Designing a minibinder against Cys-tRNA(Pro)/Cys-tRNA(Cys) deacylase

The target is Cys-tRNA(Pro)/Cys-tRNA(Cys) deacylase from a Bacillota bacterium, or possibly one domain of it. The binder is a helical protein of 79 residues.

Target sequence: MKKSSKTNAIRYLEKCSIPHEVIEYDMENEEDLSAQRVSEVSGIPIDMLYKTIVCRGDKTGVILACVPGNSEVDMRKLAKASGNKKVEAVPVKEILSLTGYIRGGVSPIGCKKDYPLYISDTISGKDKICISAGRKGCQIALAPDDLVAVRGAMVCSITKES

Starting design: SREEEEEELLRVQRFQLRAELRRGKIMRALGESVGKVIEYYERMKKNLELELEELNSPKMRKLYKEIIKEVEEKIKSLQ

Structure prediction before any mutation:
């Protein structure tokens, strides 16, 4: 049970030969898991951080939304993009059983089921983004087009107005 | 403006379709058969052709025609 063991997300990227960087930082005593706090502790610019929200749609079941860490998912826009009438975030207590990841550590890569992934269209203007590697204190930096390709994701407008 | 929104939609769609073109290599790396990759590209081509029939934007139509040609080239290279 070593701290440096690879996560499902990292193993998947290695299998696909996708260039990536693993960034580790000390979050051991941190209660605040927000993207702002992650940016402060890790030194990763806030505008590179993307979070993954586990949602449930009335027609599709579980889907994933990947948005900038300092943005919020617009559930109406997500419902339209995913073909649902209504979408809502799943309760935190369900995250582990649905994804295999803990709260604050959900990666868009390597969930225990192949849930549909919707990614904010803000990624099209970026060279690199950071996503959770699937454990606290660990991010993966990669090219956003690689994330879209690896997951067969849909790029769409799903954030609330800024 | 409407023109700025249309250009943004074009950029996002190009980004999306370029990533979809790369998926064949990803599928092979994950162990999918050549036949499955061909099936993926044939489905992609069919969907793009159906969508092209509904498009009115000249720039978007040009993008779709370019991507369809590239998909055809991918299929040919795999056969």
């Amino acid at each position: 049970m070593k701290k440096s063991s690879k996560t499902n997300a990292i193993r998947y990227l290695e299998k696909c030969s996708i260039p990536h960087e693993v960034i580790e930082y000390d979050m051991e005593n941190e209660e605040d898991l927000s993207a702002q706090r992650v940016s402060e502790v890790s030194g990763i610019p806030i505008d590179m951080l993307y979070k993954t929200i586990v949602c449930r749609g009335d027609k599709t079941g579980v889907i994933l939304a990947c948005v900038p860490g300092n943005s919020e998912v617009d559930m109406r826009k997500l419902a339209k993009a995913s073909g649902n009438k209504k979408v809502e975030a799943v309760p935190v207590k369900e995250i582990l059983s649905l994804t295999g990841y803990i709260r604050g550590g959900v990666s868009p890569i390597g969930c225990k089921k192949d849930y549909p992934l919707y990614i904010s269209d803000t990624i099209s203007g970026k060279d690199k983004i950071c996503i959770s590697a699937g454990r606290k204190g660990c991010q993966i930096a990669l090219a956003p087009d690689d994330l879209v390709a690896v997951r067969g994701a849909m790029v769409c407008s799903i954030t609330k107005e800024s | 403006s409407r023109e700025e929104e249309e250009e943004e939609l074009l950029r996002v769609q190009r980004f999306q379709l370029r990533a979809e073109l790369r998926r064949g290599k990803i599928m092979r790396a994950l162990g999918e058969s050549v036949g499955k990759v061909i099936e993926y590209y044939e489905r992609m081509k069919k969907n793009l052709e159906l969508e092209l029939e509904e498009l009115n934007s000249p720039k978007m139509r040009k993008l779709y025609k370019e991507i369809i040609k590239e998909v055809e080239e991918k299929i040919k290279s795999l056969q």

At the site, the binder's first helix runs from target D121 and S124, past the target helix bearing D145 to V150 and the neighboring G152 to V155, to target Y12, K15 and C16. All structures and binding effects here are computed rather than measured, so they may be mistaken.

Each trial is compared with the parent sequence, the best design up to that point. Residues belong to the binder unless assigned to the target.

Trial 1. What does A19L/R23Y/A29W do to the first helix? A19 rests on target V148 and A29 on target C16, while R23 hydrogen-bonds to the backbone of target A149 and V150 and lies against G152. Result: The variant ranks far worse, with no reliable placement on the target. Enlarging two contacting alanines may crowd the interface, but the three effects cannot be separated.

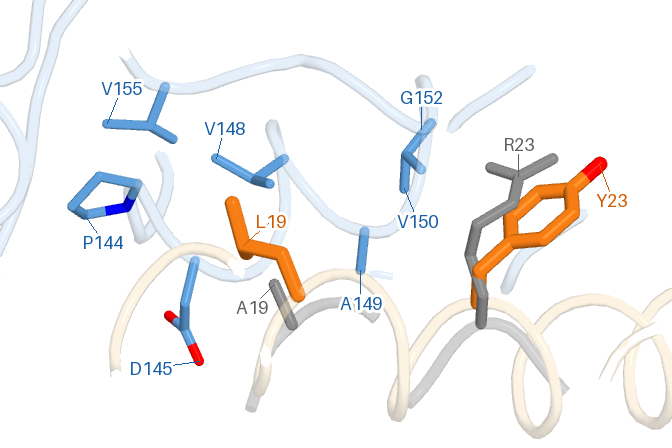
R23Y and A19L overlaid on the parent's pose near target V148, A149, V150 and G152, with old side chains gray, new ones orange and target residues blue. Here and below, any dashes link polar atoms that lie close in one sampled model; only those that persist from model to model count as bonds in the text.

Trial 2. How does Q16K/R23M/I26S fare? Q16 hydrogen-bonds to the backbone of target A153 and V155, R23 does so at target A149 and V150, and I26 touches target C16, I18, A149 and V150. Result: This is a far poorer predicted binder, and its position is uncertain. Replacing both backbone-binding residues along with a hydrophobic one probably removes too much at once.

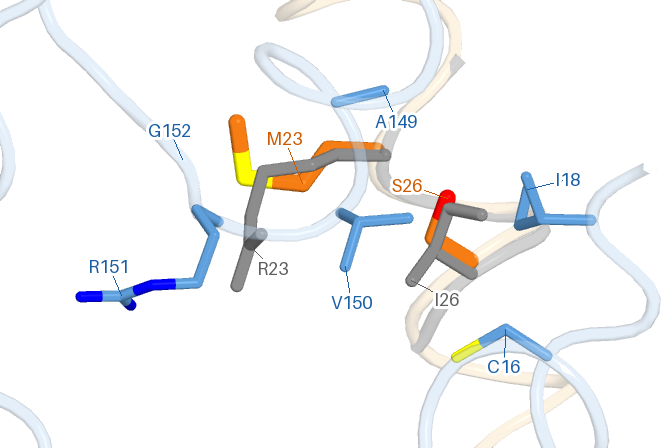
R23M and I26S overlaid on the parent's pose near target C16, I18, A149 and V150.

Trial 3. What happens with F15M/R23F? F15 spreads over target I123, S124, P144, D145, V148 and V155, and R23 holds the target backbone. Result: The pair is predicted to be harmless, ranking about level, and the parent sequence stays. M15 reaches only target I123, P144 and D145, while F23 lies on target G152 without hydrogen bonds. R22 loses its salt bridge to target D145. Apparently neither original side chain is indispensable.

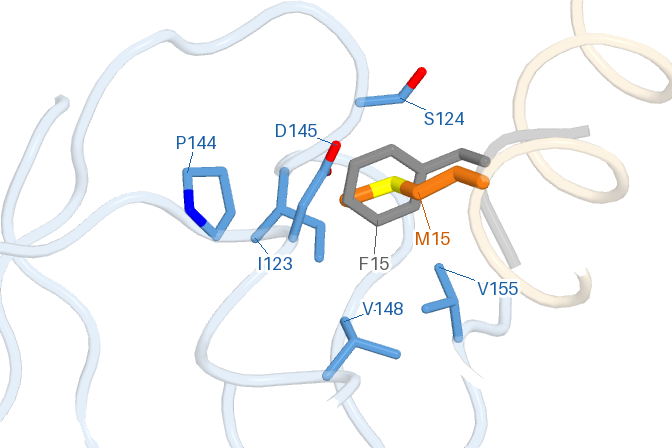
F15M beside target I123, S124, P144, D145, V148 and V155.

Trial 4. What about E8H, where the first-helix glutamate has no lasting contact with the target? Result: It ranks better and becomes the parent sequence. H8 forms a hydrogen bond to target D121. The likely benefit is that a negative charge near an aspartate gives way to a side chain that can donate a hydrogen bond to it.

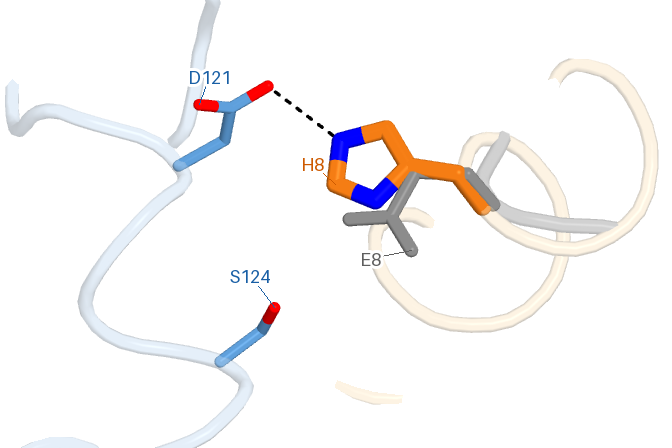
E8H beside target D121 and S124.

Trial 5. What follows from E5K/V12I/F15I? E5 makes no steady contact, V12 touches target D121 and V155, and F15 covers its broad patch around target S124 and V148. Result: The variant comes out ahead in the prediction, and all three edits are carried forward. K5 stays free, I12 keeps valine's partners, and I15 touches only target S124. H8 now also packs against target D121, and R22 trades its salt bridge with target D145 for contact with target A149. The smaller residue at 15 may let the helix settle differently, but no single edit can be credited.

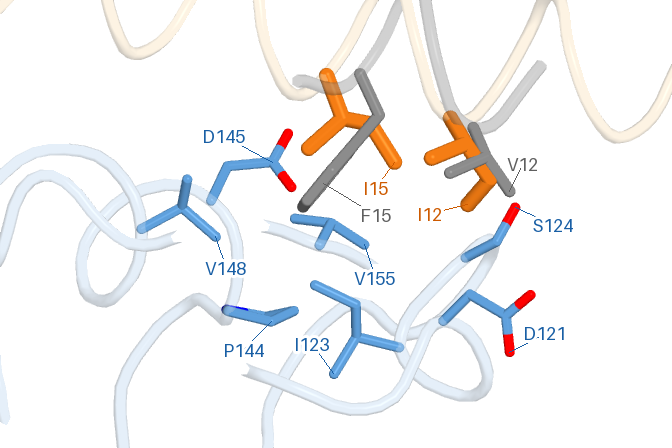
F15I and V12I beside target D121, S124, V148 and V155.

Trial 6. How does I12L/R23Y compare? I12 sits on target D121 and V155, and R23 bonds to the backbone of target A149 and V150. Result: It ranks far worse. L12 loses target V155, and Y23 only grazes target A149, without arginine's hydrogen bonds or its contact with target G152. Either loss could contribute.

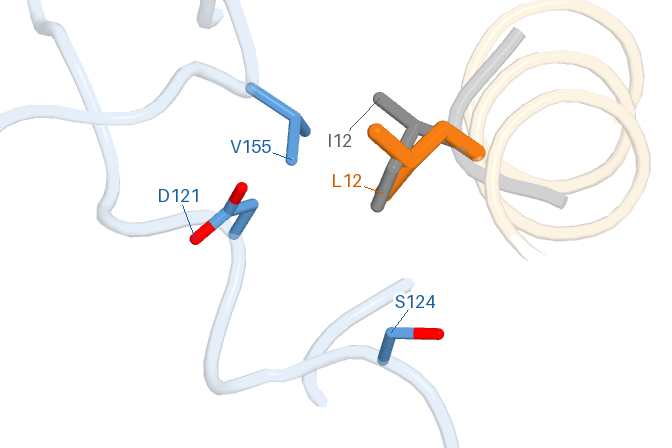
I12L beside target D121, S124 and V155.

Trial 7. What does R23Y do alone, replacing the arginine that holds target A149, V150 and G152? Result: The edit is predicted to be very harmful, so it could account for the previous outcome without I12L. Y23 again just brushes target A149, although I26 and A29 pick up target C16. Phenylalanine in trial 3 at least lay on target G152, so the problem may be giving up the hydrogen bonds with no packing in their place.

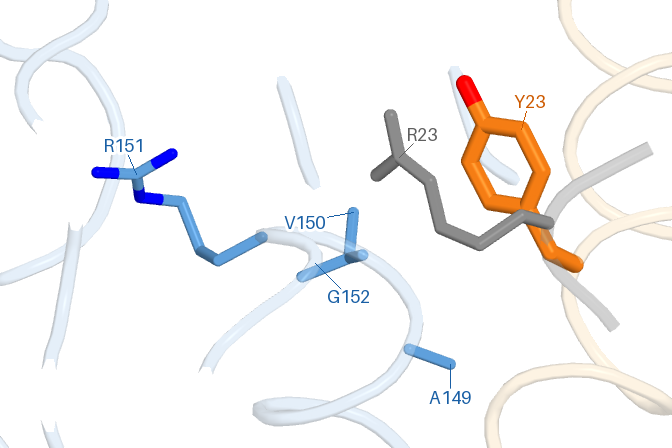
R23Y beside target A149, V150, R151 and G152.

Trial 8. What is the effect of I15E/R23A, given that I15 touches target S124 and R23 the backbone at target A149 and V150? Result: The variant falls far behind in the prediction, with no dependable binding arrangement. Glutamate may be repelled by nearby target D145, and alanine is probably too short to bond or pack at position 23.

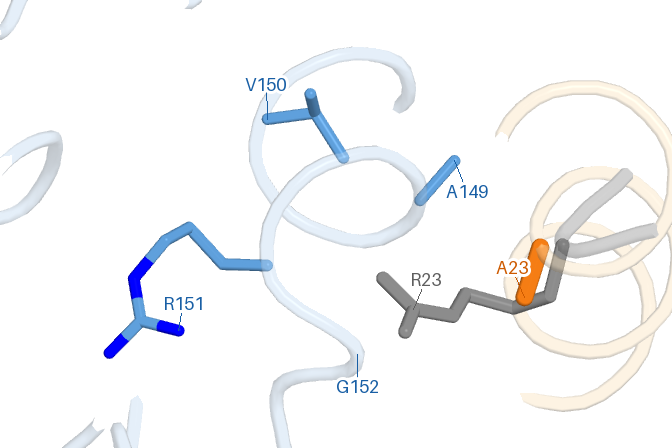
R23A overlaid on the parent's pose near target A149, V150, R151 and G152.

Trial 9. How does the design take A19L/I26V? A19 lies against target V148 and A149, and I26 against target A149 and V150. Result: It is a much poorer predicted binder and cannot be placed with confidence. Valine trims only one carbon, whereas leucine adds three where the helices meet closely. Crowding at 19 is a plausible cause, though it is not isolated.

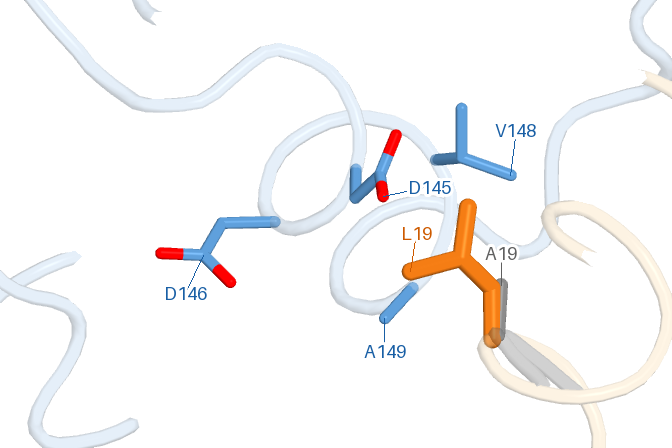
A19L overlaid on the parent's pose near target D145, D146, V148 and A149.

Trial 10. What comes of I15Y/Q16I/R22H? I15 touches target S124, Q16 bonds to the backbone of target A153 and V155, and R22 pairs with target D146 and touches A149. Result: The design ranks far worse, and no trustworthy complex emerges. Isoleucine cannot make glutamine's side-chain hydrogen bonds, and the shorter, mostly neutral histidine is unlikely to keep the salt bridge. Tyrosine's share is unknown.

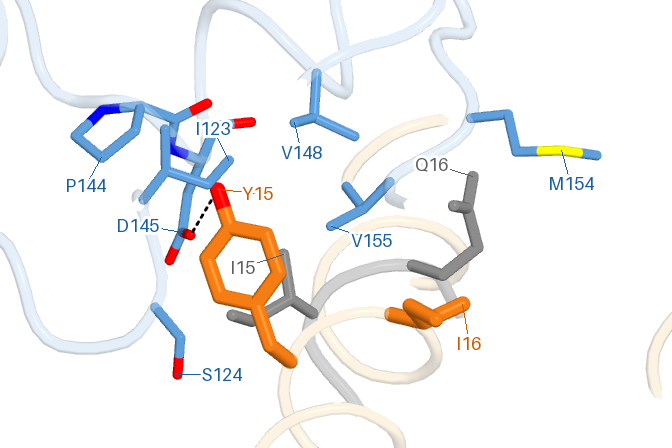
I15Y and Q16I beside target S124, D145, V148, M154 and V155.

Trial 11. What does A19G do, removing the methyl group that meets target V148 and A149? Result: It ranks worse. G19 keeps only faint contact with those residues, while I12 gains target S124. The methyl probably fills a small space, and glycine also tends to destabilize helices.

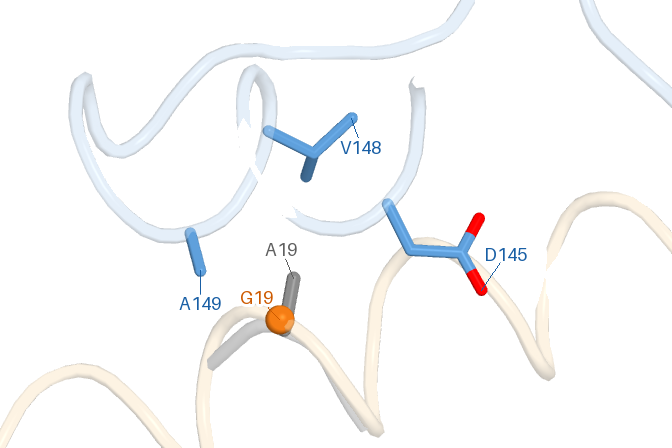
A19G beside target D145, V148 and A149.

Trial 12. How does H8R/L30Q fare at opposite ends of the site? H8 bonds to and packs against target D121, and L30 rests on target Y12, K15 and C16. Result: The pair is predicted to be strongly harmful. R8 hardly reaches target D121 or S157. Q30 hydrogen-bonds to target Y12 and keeps C16 but loses K15. Between them, R23 lets go of target V150 and G152. Looser ends may shift the whole helix, though either edit could be responsible.

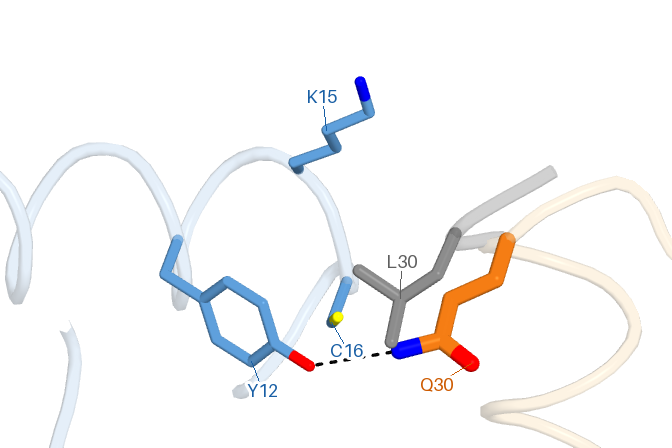
L30Q beside target Y12, K15 and C16.

Trial 13. What happens with L17R/R23Y? L17, also in the first helix, has no steady target contact, while R23 bonds to the backbone of target A149 and V150 and touches G152. Result: This is a better predicted binder, and both edits enter the parent sequence. Y23 now packs against target R151 and G152, and R18 forms a salt bridge with target D145. In the second helix, K36 pairs with target D114 and Y40 meets target G152. Only L17R separates this design from trial 7, yet R17 has no steady target contact either. It may alter how the helices sit, but the contacts do not reveal how.

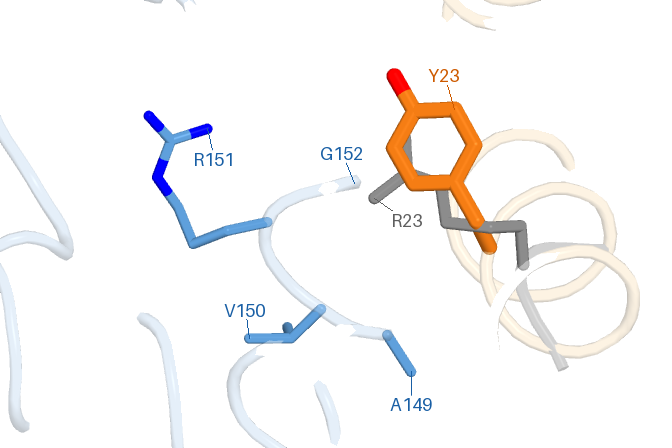
R23Y beside target A149, V150, R151 and G152.

Trial 14. With R17 in place, what does Y23R do to the position that packs against target R151 and G152? Result: The variant comes out far behind in the prediction. R23 recovers its backbone hydrogen bonds, but the new contacts of R18, K36 and Y40 disappear. The wider interface seems to need R17 and Y23 together.

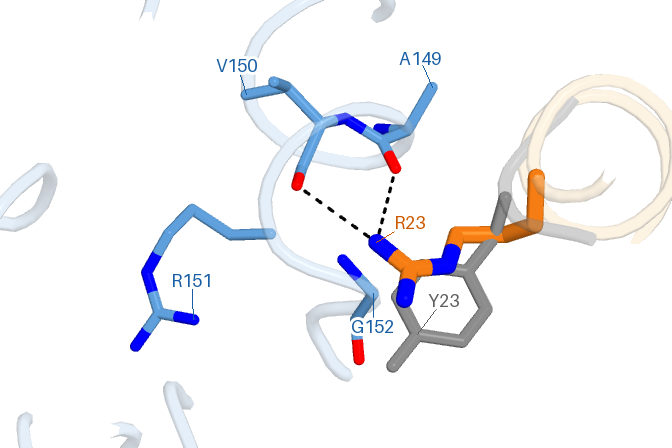
Y23R beside target A149, V150, R151 and G152.

Trial 15. How does A19F/L50W compare? A19 sits on target V148 and A149, and L50, in the second helix, skims target K80 and G83. Result: It ranks far worse, with no convincing position on the target. As in both A19L variants, bulk at 19 may hold the helices apart, although tryptophan could also interfere.

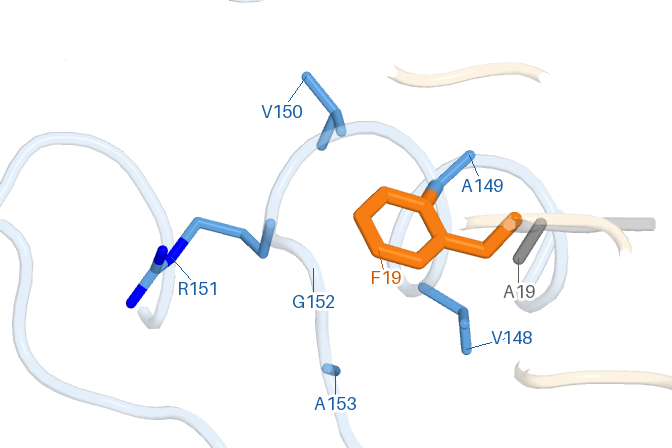
A19F overlaid on the parent's pose near target V148, A149, G152 and A153.

The best design overall is that of trial 13, carrying E5K/E8H/V12I/F15I/L17R/R23Y. It ranks far better than the start, and its interface is predicted with confidence.

Final design: SREEKEEHLLRIQRIQRRAELRYGKIMRALGESVGKVIEYYERMKKNLELELEELNSPKMRKLYKEIIKEVEEKIKSLQ

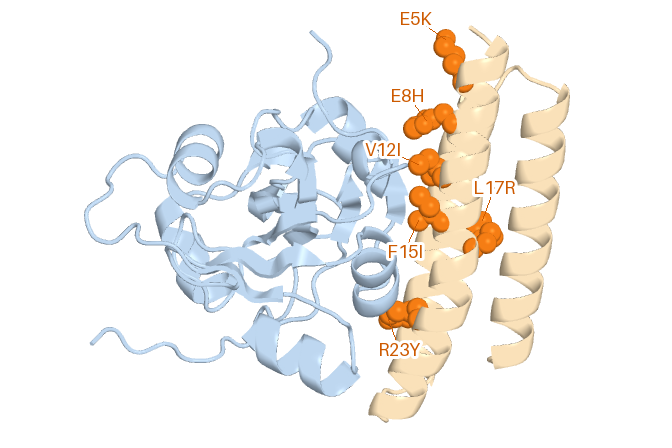
The whole final complex, with the target pale blue, the binder pale orange and side chains that differ from the start as orange spheres.

What does this target want from a binder? Along the first helix, the predictions favor histidine at 8 to bond with target D121, hydrophobic residues at 12 and 15 near target V155 and S124, and alanine at 19 against target V148 and A149. The favored design also keeps Q16 on the backbone of target A153 and V155, arginines at 18 and 22 for target D145 and D146, and hydrophobic I26 and L30 on target V150 and the patch around C16. Of these, only positions 8 and 19 are tested alone.

At 23, the predictions favor tyrosine against target R151 and G152 when R17 is present, and arginine over tyrosine when it is not. The second helix adds modelled contacts that no trial edits: salt bridges from K36 and E54 to target D114 and K80, packing of Y40 and M44 on target M154 and of R43 on target P116, and a hydrogen bond from N47 to the backbone of target A81.

The predictions argue against glycine at 19 and against splitting the R17 and Y23 pair. Less directly, from combined edits, they discourage bulk at 19, an acid at 15, replacing Q16 or R22, and polar residues at 26 or 30.